# Side-chain changes in a minibinder against a Penicillium digitatum protein

The target is a transcription factor domain-containing protein from Penicillium digitatum.

Target sequence: MIVSIVSAMMRYCVMAQLHLAESEPQVPNPTFSLEIQTRRRVFWSAYALDRFISWIYHIPNNIIDEHISVEVIHFSITQH

Starting binder sequence: PSRRERITKKAIKLFVKLAKEAKKKGMSRKEFHNKLKKSFKKLMKKEGLSTKGFDKDFDSKRFKEVIYDDDLLQLLLLLQ

Predicted complex (target, then binder):
Amino acid sequence: MIVSIVSAMMRYCVMAQLHLAESEPQVPNPTFSLEIQTRRRVFWSAYALDRFISWIYHIPNNIIDEHISVEVIHFSITQH
Amino acid sequence: PSRRERITKKAIKLFVKLAKEAKKKGMSRKEFHNKLKKSFKKLMKKEGLSTKGFDKDFDSKRFKEVIYDDDLLQLLLLLQ
């Protein structure tokens, strides 16, 4: 059940092109775009979960790194 | 429920426990990463799962940048 949820999440991310930098609105400062930051957070959470599931089930990742061009979220640790 | 699904549920509980501990203690990203890596690898070994390639993938630059994401913790709490 959990593996099916994770696979569906990754499929929806890919269908929405969240893995592609070129799918993002072209704006001067993406860091201040709520839309862009939300897209990135959704994708990278699904990515991490997919990696854990792939390790447990010994199955291929639902997406390979070479197909990902979206920027990671740069969480500032200086405040924590 | 399958054996892999049972292991997945254990892995989720492990992550949630360690993430809550990390927030309570103000644990650094590096310390959390290392602790999660060791604990998850130990779980895989105890359950008889292959750890081939795990160190490289878990230590990849991309995965290091996403593993401390609070969004991942929230997602895992929903899957519990």
């Amino acid at each position: 059940m959990i593996v099916s949820i994770v696979s569906a999440m990754m499929r929806y991310c890919v269908m929405a092109q969240l893995h592609l930098a070129e799918s993002e609105p072209q704006v001067p400062n993406p860091t201040f775009s709520l839309e862009i930051q939300t897209r990135r957070r959704v994708f990278w959470s699904a990515y991490a979960l997919d990696r854990f599931i792939s390790w447990i089930y010994h199955i291929p990742n639902n997406i390979i790194d070479e197909h990902i061009s979206v920027e990671v979220i740069h969480f500032s640790i200086t405040q924590h | 429920p399958s054996r892999r699904e049972r292991i997945t549920k254990k892995a989720i509980k492990l992550f949630v426990k360690l993430a809550k501990e990390a927030k309570k203690k103000g644990m650094s990203r590096k310390e959390f990463h290392n602790k999660l890596k060791k604990s998850f690898k130990k779980l895989m070994k105890k359950e008889g799962l292959s750890t081939k390639g795990f160190d490289k993938d878990f230590d990849s630059k991309r995965f290091k940048e996403v593993i401390y994401d609070d969004d991942l913790l929230q997602l895992l709490l929903l899957l519990q």

All structures and effects on binding are a computational model's predictions, presumably reasonable but not measured.

(1) Together, the binder changes p.Phe15Ser and p.Phe63Lys are expected to reduce affinity greatly. In the starting design both rings lie against target Phe52, and binder Phe63 also meets target Ala48, Arg51 and Trp55. The variant cannot be placed reliably, plausibly because polar side chains suit this largely hydrophobic patch poorly. The starting sequence remains the working design.

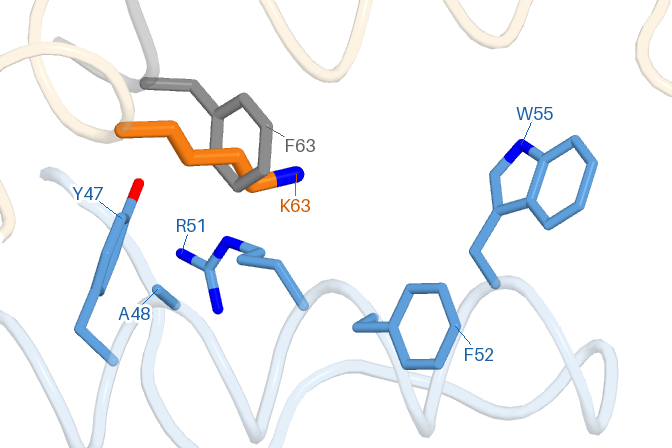
Close-up of p.Phe63Lys, with the old side chain gray, the new one orange, and target residues including Arg51, Phe52 and Trp55 blue. Dashes in these pictures mark polar contacts in a single prediction; the discussion ignores those that don't recur across predictions.

(2) A large drop in affinity is predicted for p.Ala11His with p.Ile67Phe. The histidine reaches target Phe52 and Ile56, where alanine only grazes the latter, and position 67 stays against target Phe52. However, binder Phe40, Phe58 and Phe63 each lose a contact, suggesting that the added bulk disturbs the existing aromatic cluster.

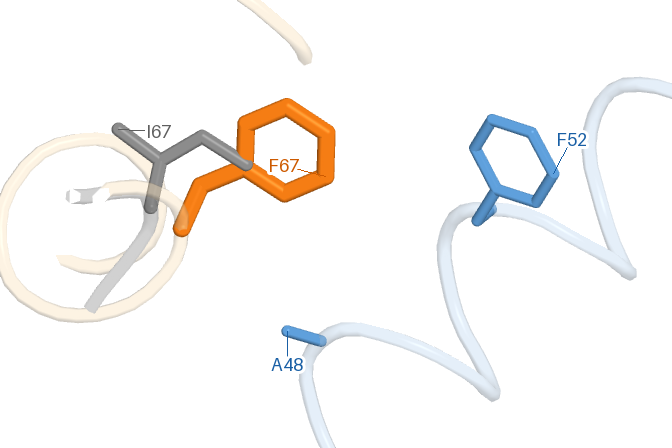
The change p.Ile67Phe beside target Ala48 and Phe52.

(3) The pair p.Tyr68Val and p.Asp71Glu is expected to reduce affinity sharply. The binder shifts, and position 68 trades target Ile77 for Ser45. Glutamate keeps the charge of aspartate but not its salt bridge to target Arg41, and the bridge from binder Arg62 to target Asp65 also breaks. Both losses may contribute.

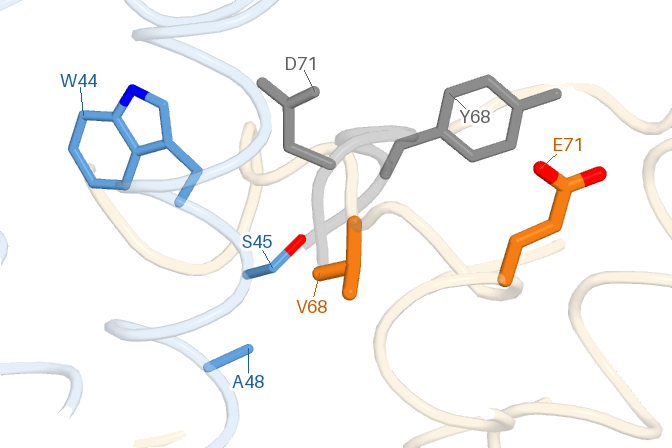
The changes p.Tyr68Val and p.Asp71Glu near target Trp44, Ser45 and Ala48, with the old binder overlaid on the new pose.

(4) With p.Thr8Val and p.Met44Leu, predicted affinity falls steeply. Valine keeps threonine's contact with target Ile2 and adds Ile53, Ile56 and Tyr57, while binder position 44 stays peripheral. Elsewhere, hydrogen bonds form and some packing is lost, so the contacts offer no clear explanation.

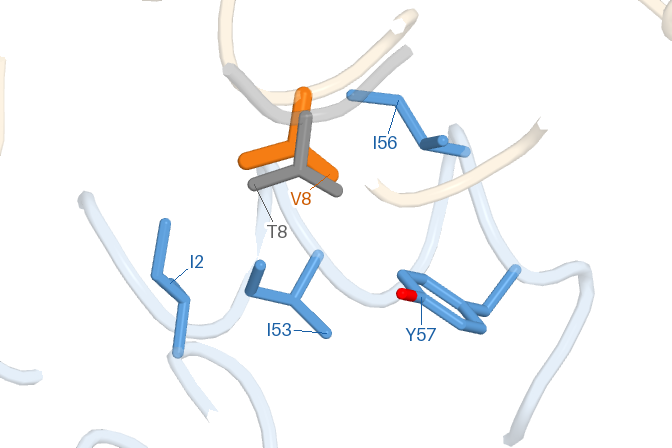
The change p.Thr8Val among target Ile2, Ile53, Ile56 and Tyr57.

(5) Combining p.Phe40Tyr and p.Tyr68Leu is expected to reduce affinity markedly. Binder Phe40 touches target Phe52, Trp55 and Ile56, whereas tyrosine retains only Phe52, perhaps because its hydroxyl is awkward in nonpolar surroundings. Position 68 exchanges packing against target Ile77 for a hydrogen bond between their backbones.

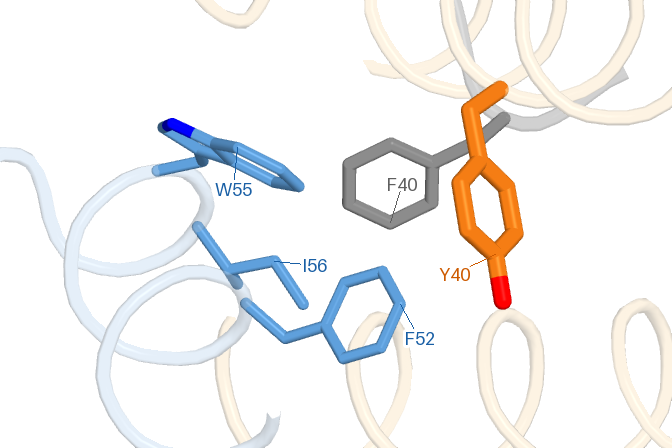
The change p.Phe40Tyr with target Phe52, Trp55 and Ile56.

(6) For p.Glu5Val with p.Phe40Tyr, the expected reduction in affinity is large. Valine loses the backbone hydrogen bond linking position 5 to target Tyr57, and the tyrosine again gives up target Trp55 and Ile56. The repetition casts suspicion on the hydroxyl without isolating it.

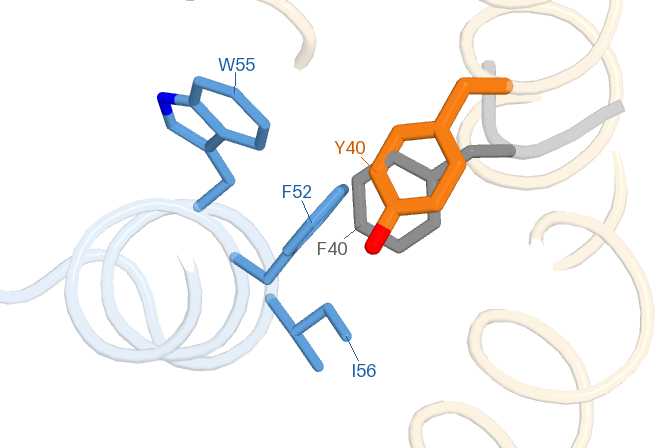
Target Phe52, Trp55 and Ile56 around p.Phe40Tyr.

(7) The changes p.Arg4Tyr and p.Lys9Ile are predicted to reduce affinity greatly. Like arginine, tyrosine rests against target Ile56 and Tyr57, but it lacks the hydrogen bond to the Ile56 backbone. Position 9 only brushes target Ile2 in either form, making the missing bond the likelier cause.

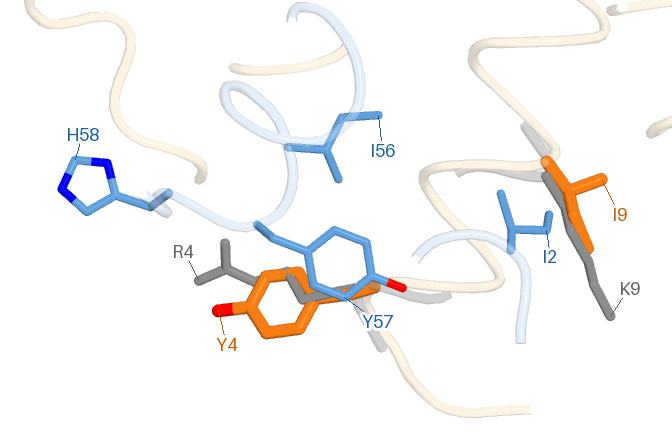
The changes p.Arg4Tyr and p.Lys9Ile with target Ile2, Ile56, Tyr57 and His58.

(8) The pair p.Lys23Arg and p.Arg29Lys is expected to enhance affinity. Both preserve positive charge, and neither position contacts the target consistently before or after. Binder Arg62 gains a hydrogen bond to the backbone of target Ile68 and loses packing against target Asp65, but the contacts do not directly explain the improvement. Both changes enter the working design.

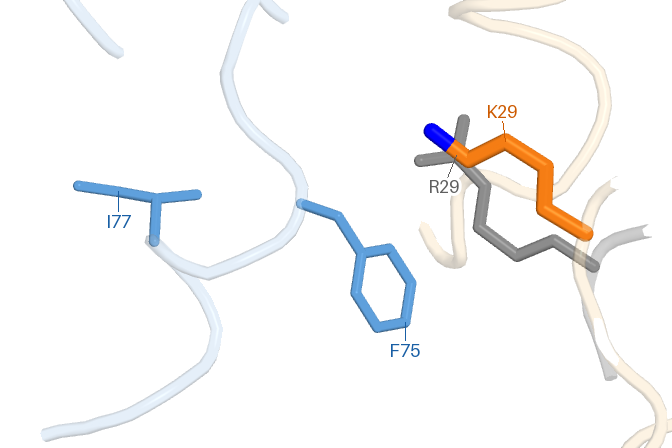
The change p.Arg29Lys, shown with target Phe75 and Ile77.

(9) Against this working design, p.Arg4Lys with p.Met44Gln is expected to reduce affinity sharply. Glutamine sits closer to target Trp55 than methionine does. Lysine stays positive yet loses the hydrogen bond to the target Ile56 backbone, and binder Glu5 loses its bond to target Tyr57. The reach and geometry of arginine's guanidinium group may matter more than charge.

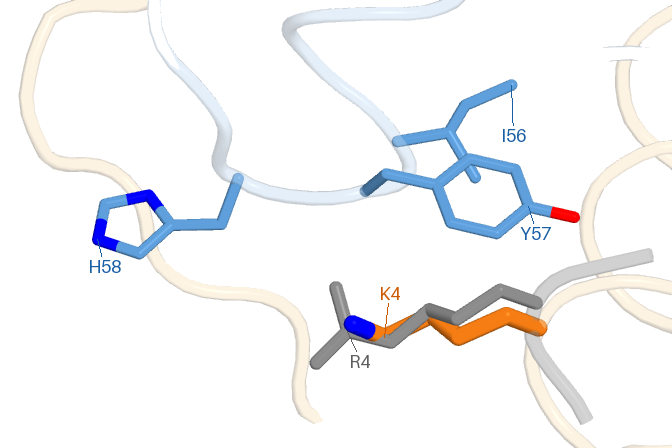
The change p.Arg4Lys beside target Ile56, Tyr57 and His58.

(10) Lower affinity is predicted for p.Phe54Ala with p.Tyr68Ser. Alanine scarcely reaches target Trp55, which the phenyl ring had covered, while position 68 has no stable contact in either form. Lost aromatic packing is a plausible cause, despite new hydrogen bonds to target His58.

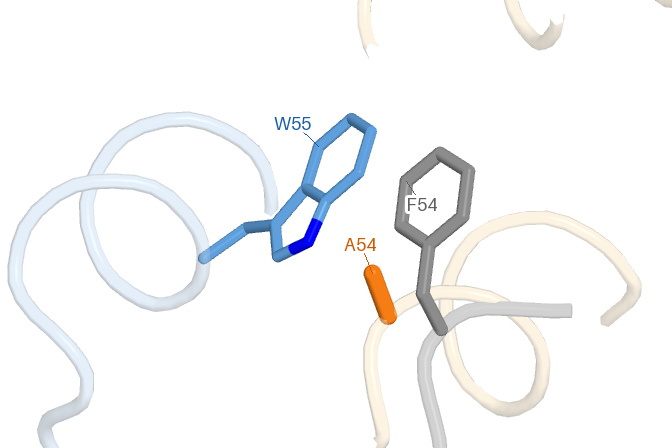
The change p.Phe54Ala next to target Trp55.

(11) Together, p.Asp69Asn and p.Asp70Leu are expected to enhance affinity. The aspartates make little or no contact, whereas asparagine meets target Ile73 and leucine settles against target Trp44 and Ala48. The binder shifts, bringing its Ile12 onto target Leu49 and Phe52 while giving up some phenylalanine contacts. Covering nonpolar surface and removing negative charge may both help. The working design takes both changes.

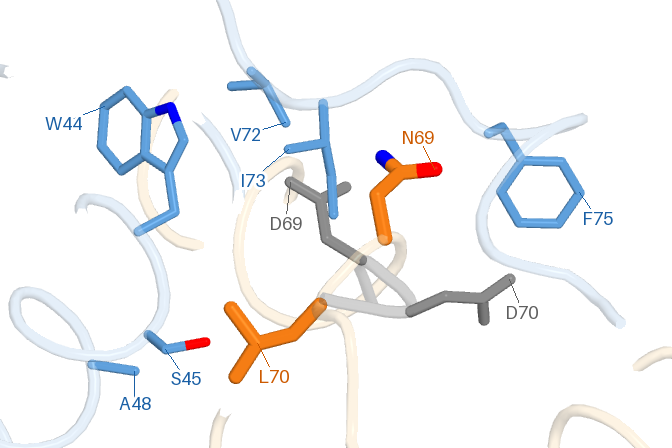
The changes p.Asp69Asn and p.Asp70Leu near target Trp44, Ala48 and Ile73, with the old binder overlaid on the new pose.

(12) Adding p.Arg4Lys and p.Tyr68Ser lowers predicted affinity substantially. Serine forfeits only a glancing contact with target Phe75. Lysine remains beside target Ile56 and Tyr57 but again lacks the bond to the backbone, consistent with a specific need for arginine.

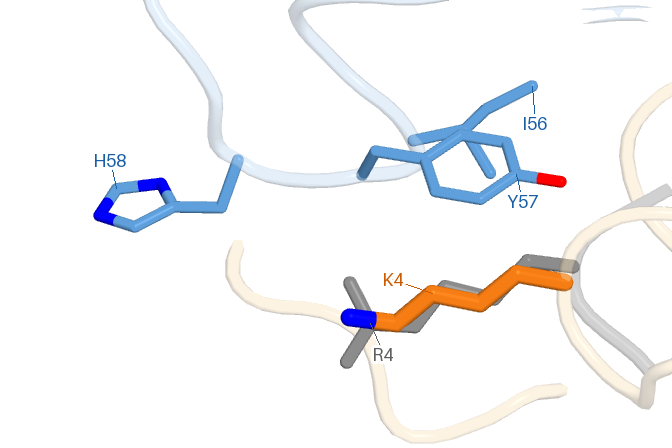
Target Ile56, Tyr57 and His58 around p.Arg4Lys.

(13) The changes p.Met27Trp and p.Asp57Leu are expected to reduce affinity greatly. Loop position 27 stays off the interface. Leucine keeps aspartate's contact with target Trp55 and adds Arg51, but cannot reproduce its hydrogen bond to target Asn61. That loss may matter, as may the separation of binder Ile12 and Phe15 from target Phe52.

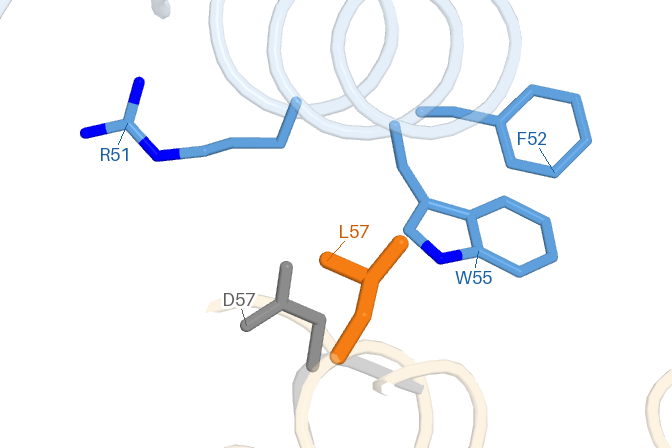
The change p.Asp57Leu near target Arg51, Phe52 and Trp55, with the old binder overlaid on the new pose.

(14) Much weaker binding is predicted for p.Arg4Lys with p.Ala19Gln. Position 19 has no lasting target contact either way. Lysine once more misses the target Ile56 backbone, and binder Arg62 loses its salt bridge and hydrogen bond to target Asp65, apparently weakening polar anchors on separate helices.

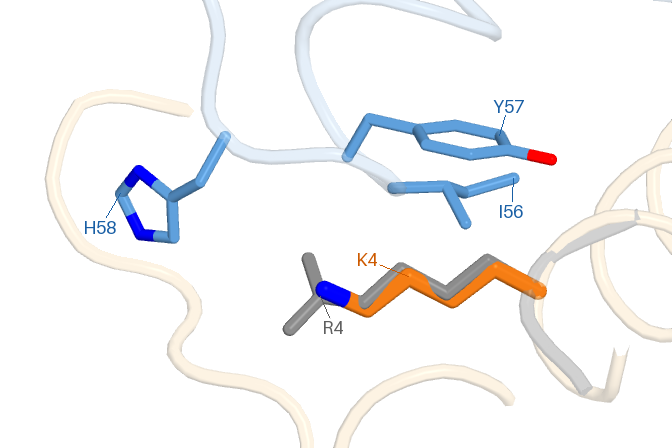
The change p.Arg4Lys with target Ile56, Tyr57 and His58.

(15) Pairing p.Arg4Phe with p.Val66Phe is expected to reduce affinity markedly. The ring at position 4 preserves packing but has no donor for the target Ile56 backbone. At position 66, the larger side chain keeps target Trp44 and swaps Tyr47 for Ala48. It may also crowd binder Arg62, which loses target Trp44 and its bonds to Asp65.

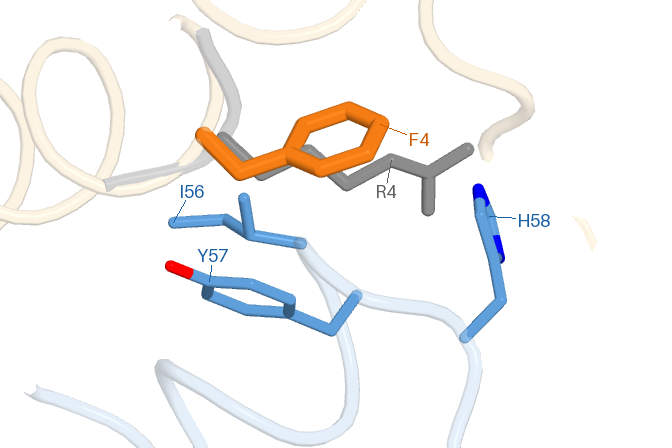
The change p.Arg4Phe beside target Ile56, Tyr57 and His58.

(16) With p.Phe40Tyr and p.Leu70Met, affinity is expected to decline. Tyrosine again keeps target Phe52 but loses Trp55, while methionine keeps target Ala48 and trades Trp44 for Ser45. Poorer coverage of either tryptophan could account for the result.

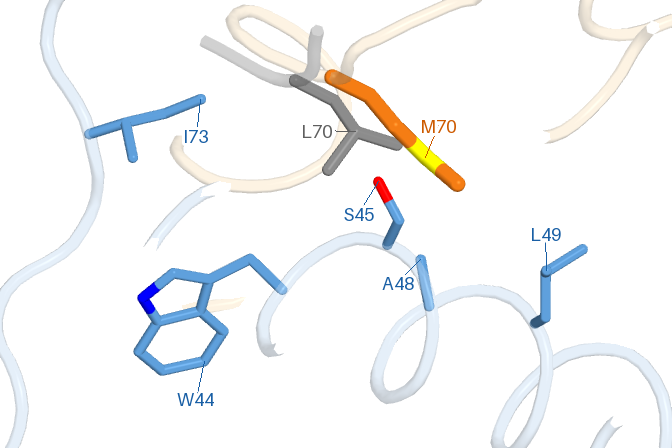
The change p.Leu70Met near target Trp44, Ser45 and Ala48.

(17) A steep fall in affinity is predicted for p.Leu49Gln with p.Leu75Trp. Tryptophan retains contact with target Ser45 and Leu49 and adds a hydrogen bond to the serine. In the binder's loop, glutamine replaces nonpolar contact with target Ile56 by a bond to its backbone, while binder Arg4 loses its own bond there, possibly through competition.

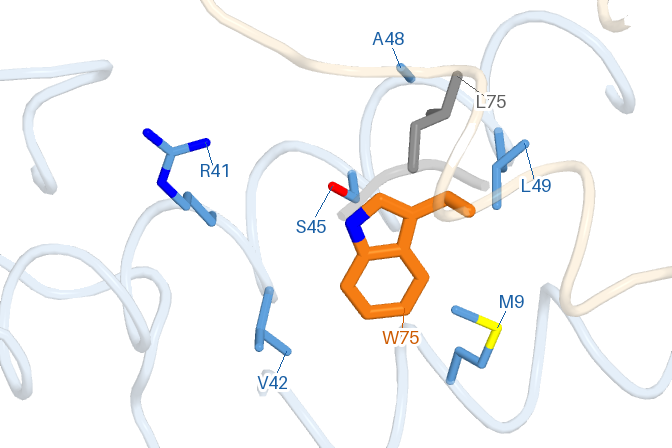
The change p.Leu75Trp among target residues including Arg41, Ser45 and Leu49.

(18) The pair p.Lys52Gly and p.Asp57Leu is expected to reduce affinity sharply. Glycine replaces a lysine that has no stable contact, only skims target Trp55, and may loosen its loop. Leucine again gains target Arg51 but loses the bond to Asn61, suggesting that extra packing does not replace this polar link.

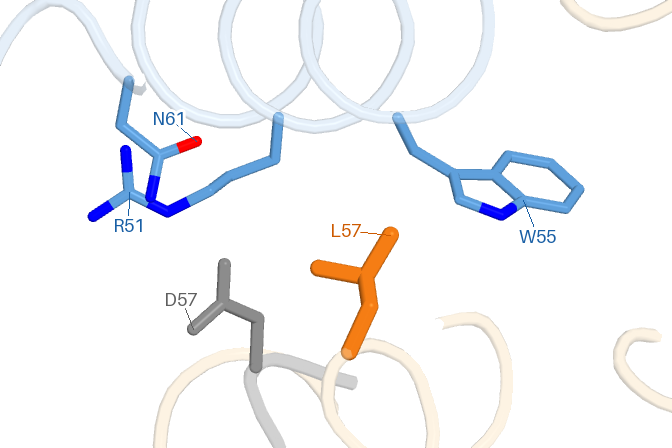
The change p.Asp57Leu with target Arg51, Trp55 and Asn61.

The best design overall is the working design from step 11, carrying p.Lys23Arg, p.Arg29Lys, p.Asp69Asn and p.Asp70Leu. Its predicted affinity is much higher than that of the starting design.

Final binder sequence: PSRRERITKKAIKLFVKLAKEARKKGMSKKEFHNKLKKSFKKLMKKEGLSTKGFDKDFDSKRFKEVIYNLDLLQLLLLLQ

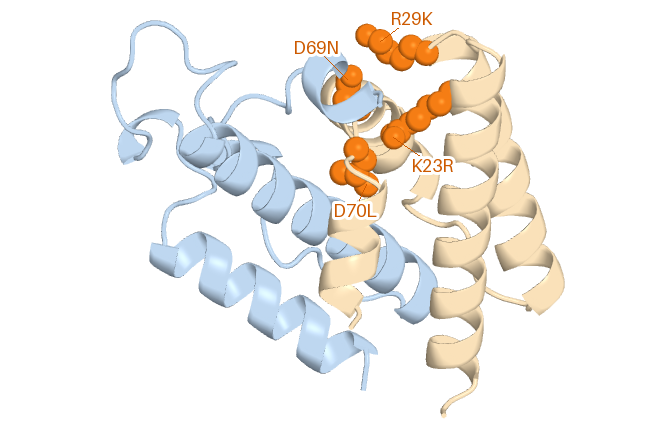
The final complex, with the target pale blue, the binder pale orange, and side chains that differ from the start as orange spheres.

The predictions favor a binder that covers target Phe52, Trp55 and Ile56 with nonpolar side chains: phenylalanines at 15, 40, 54, 58 and 63, supported by binder Ile7, Ile12 and Leu49. Binder Val66 and Leu70 extend this coverage to target Trp44, with neutral Asn69 alongside, and leucines at 75, 78 and 79 meet target Leu49. The favored polar links join binder Arg4 to the target Ile56 backbone, binder Glu5 to target Tyr57, binder Asp57 to target Asn61, binder Arg62 to target Asp65, and binder Asp71 to target Arg41.

Because all changes come in pairs, individual preferences remain inferences. The predictions argue against replacing binder Arg4, even with lysine, adding a hydroxyl at position 40, exchanging interface phenylalanines for small or polar residues, and trading an existing hydrogen bond for extra hydrophobic bulk.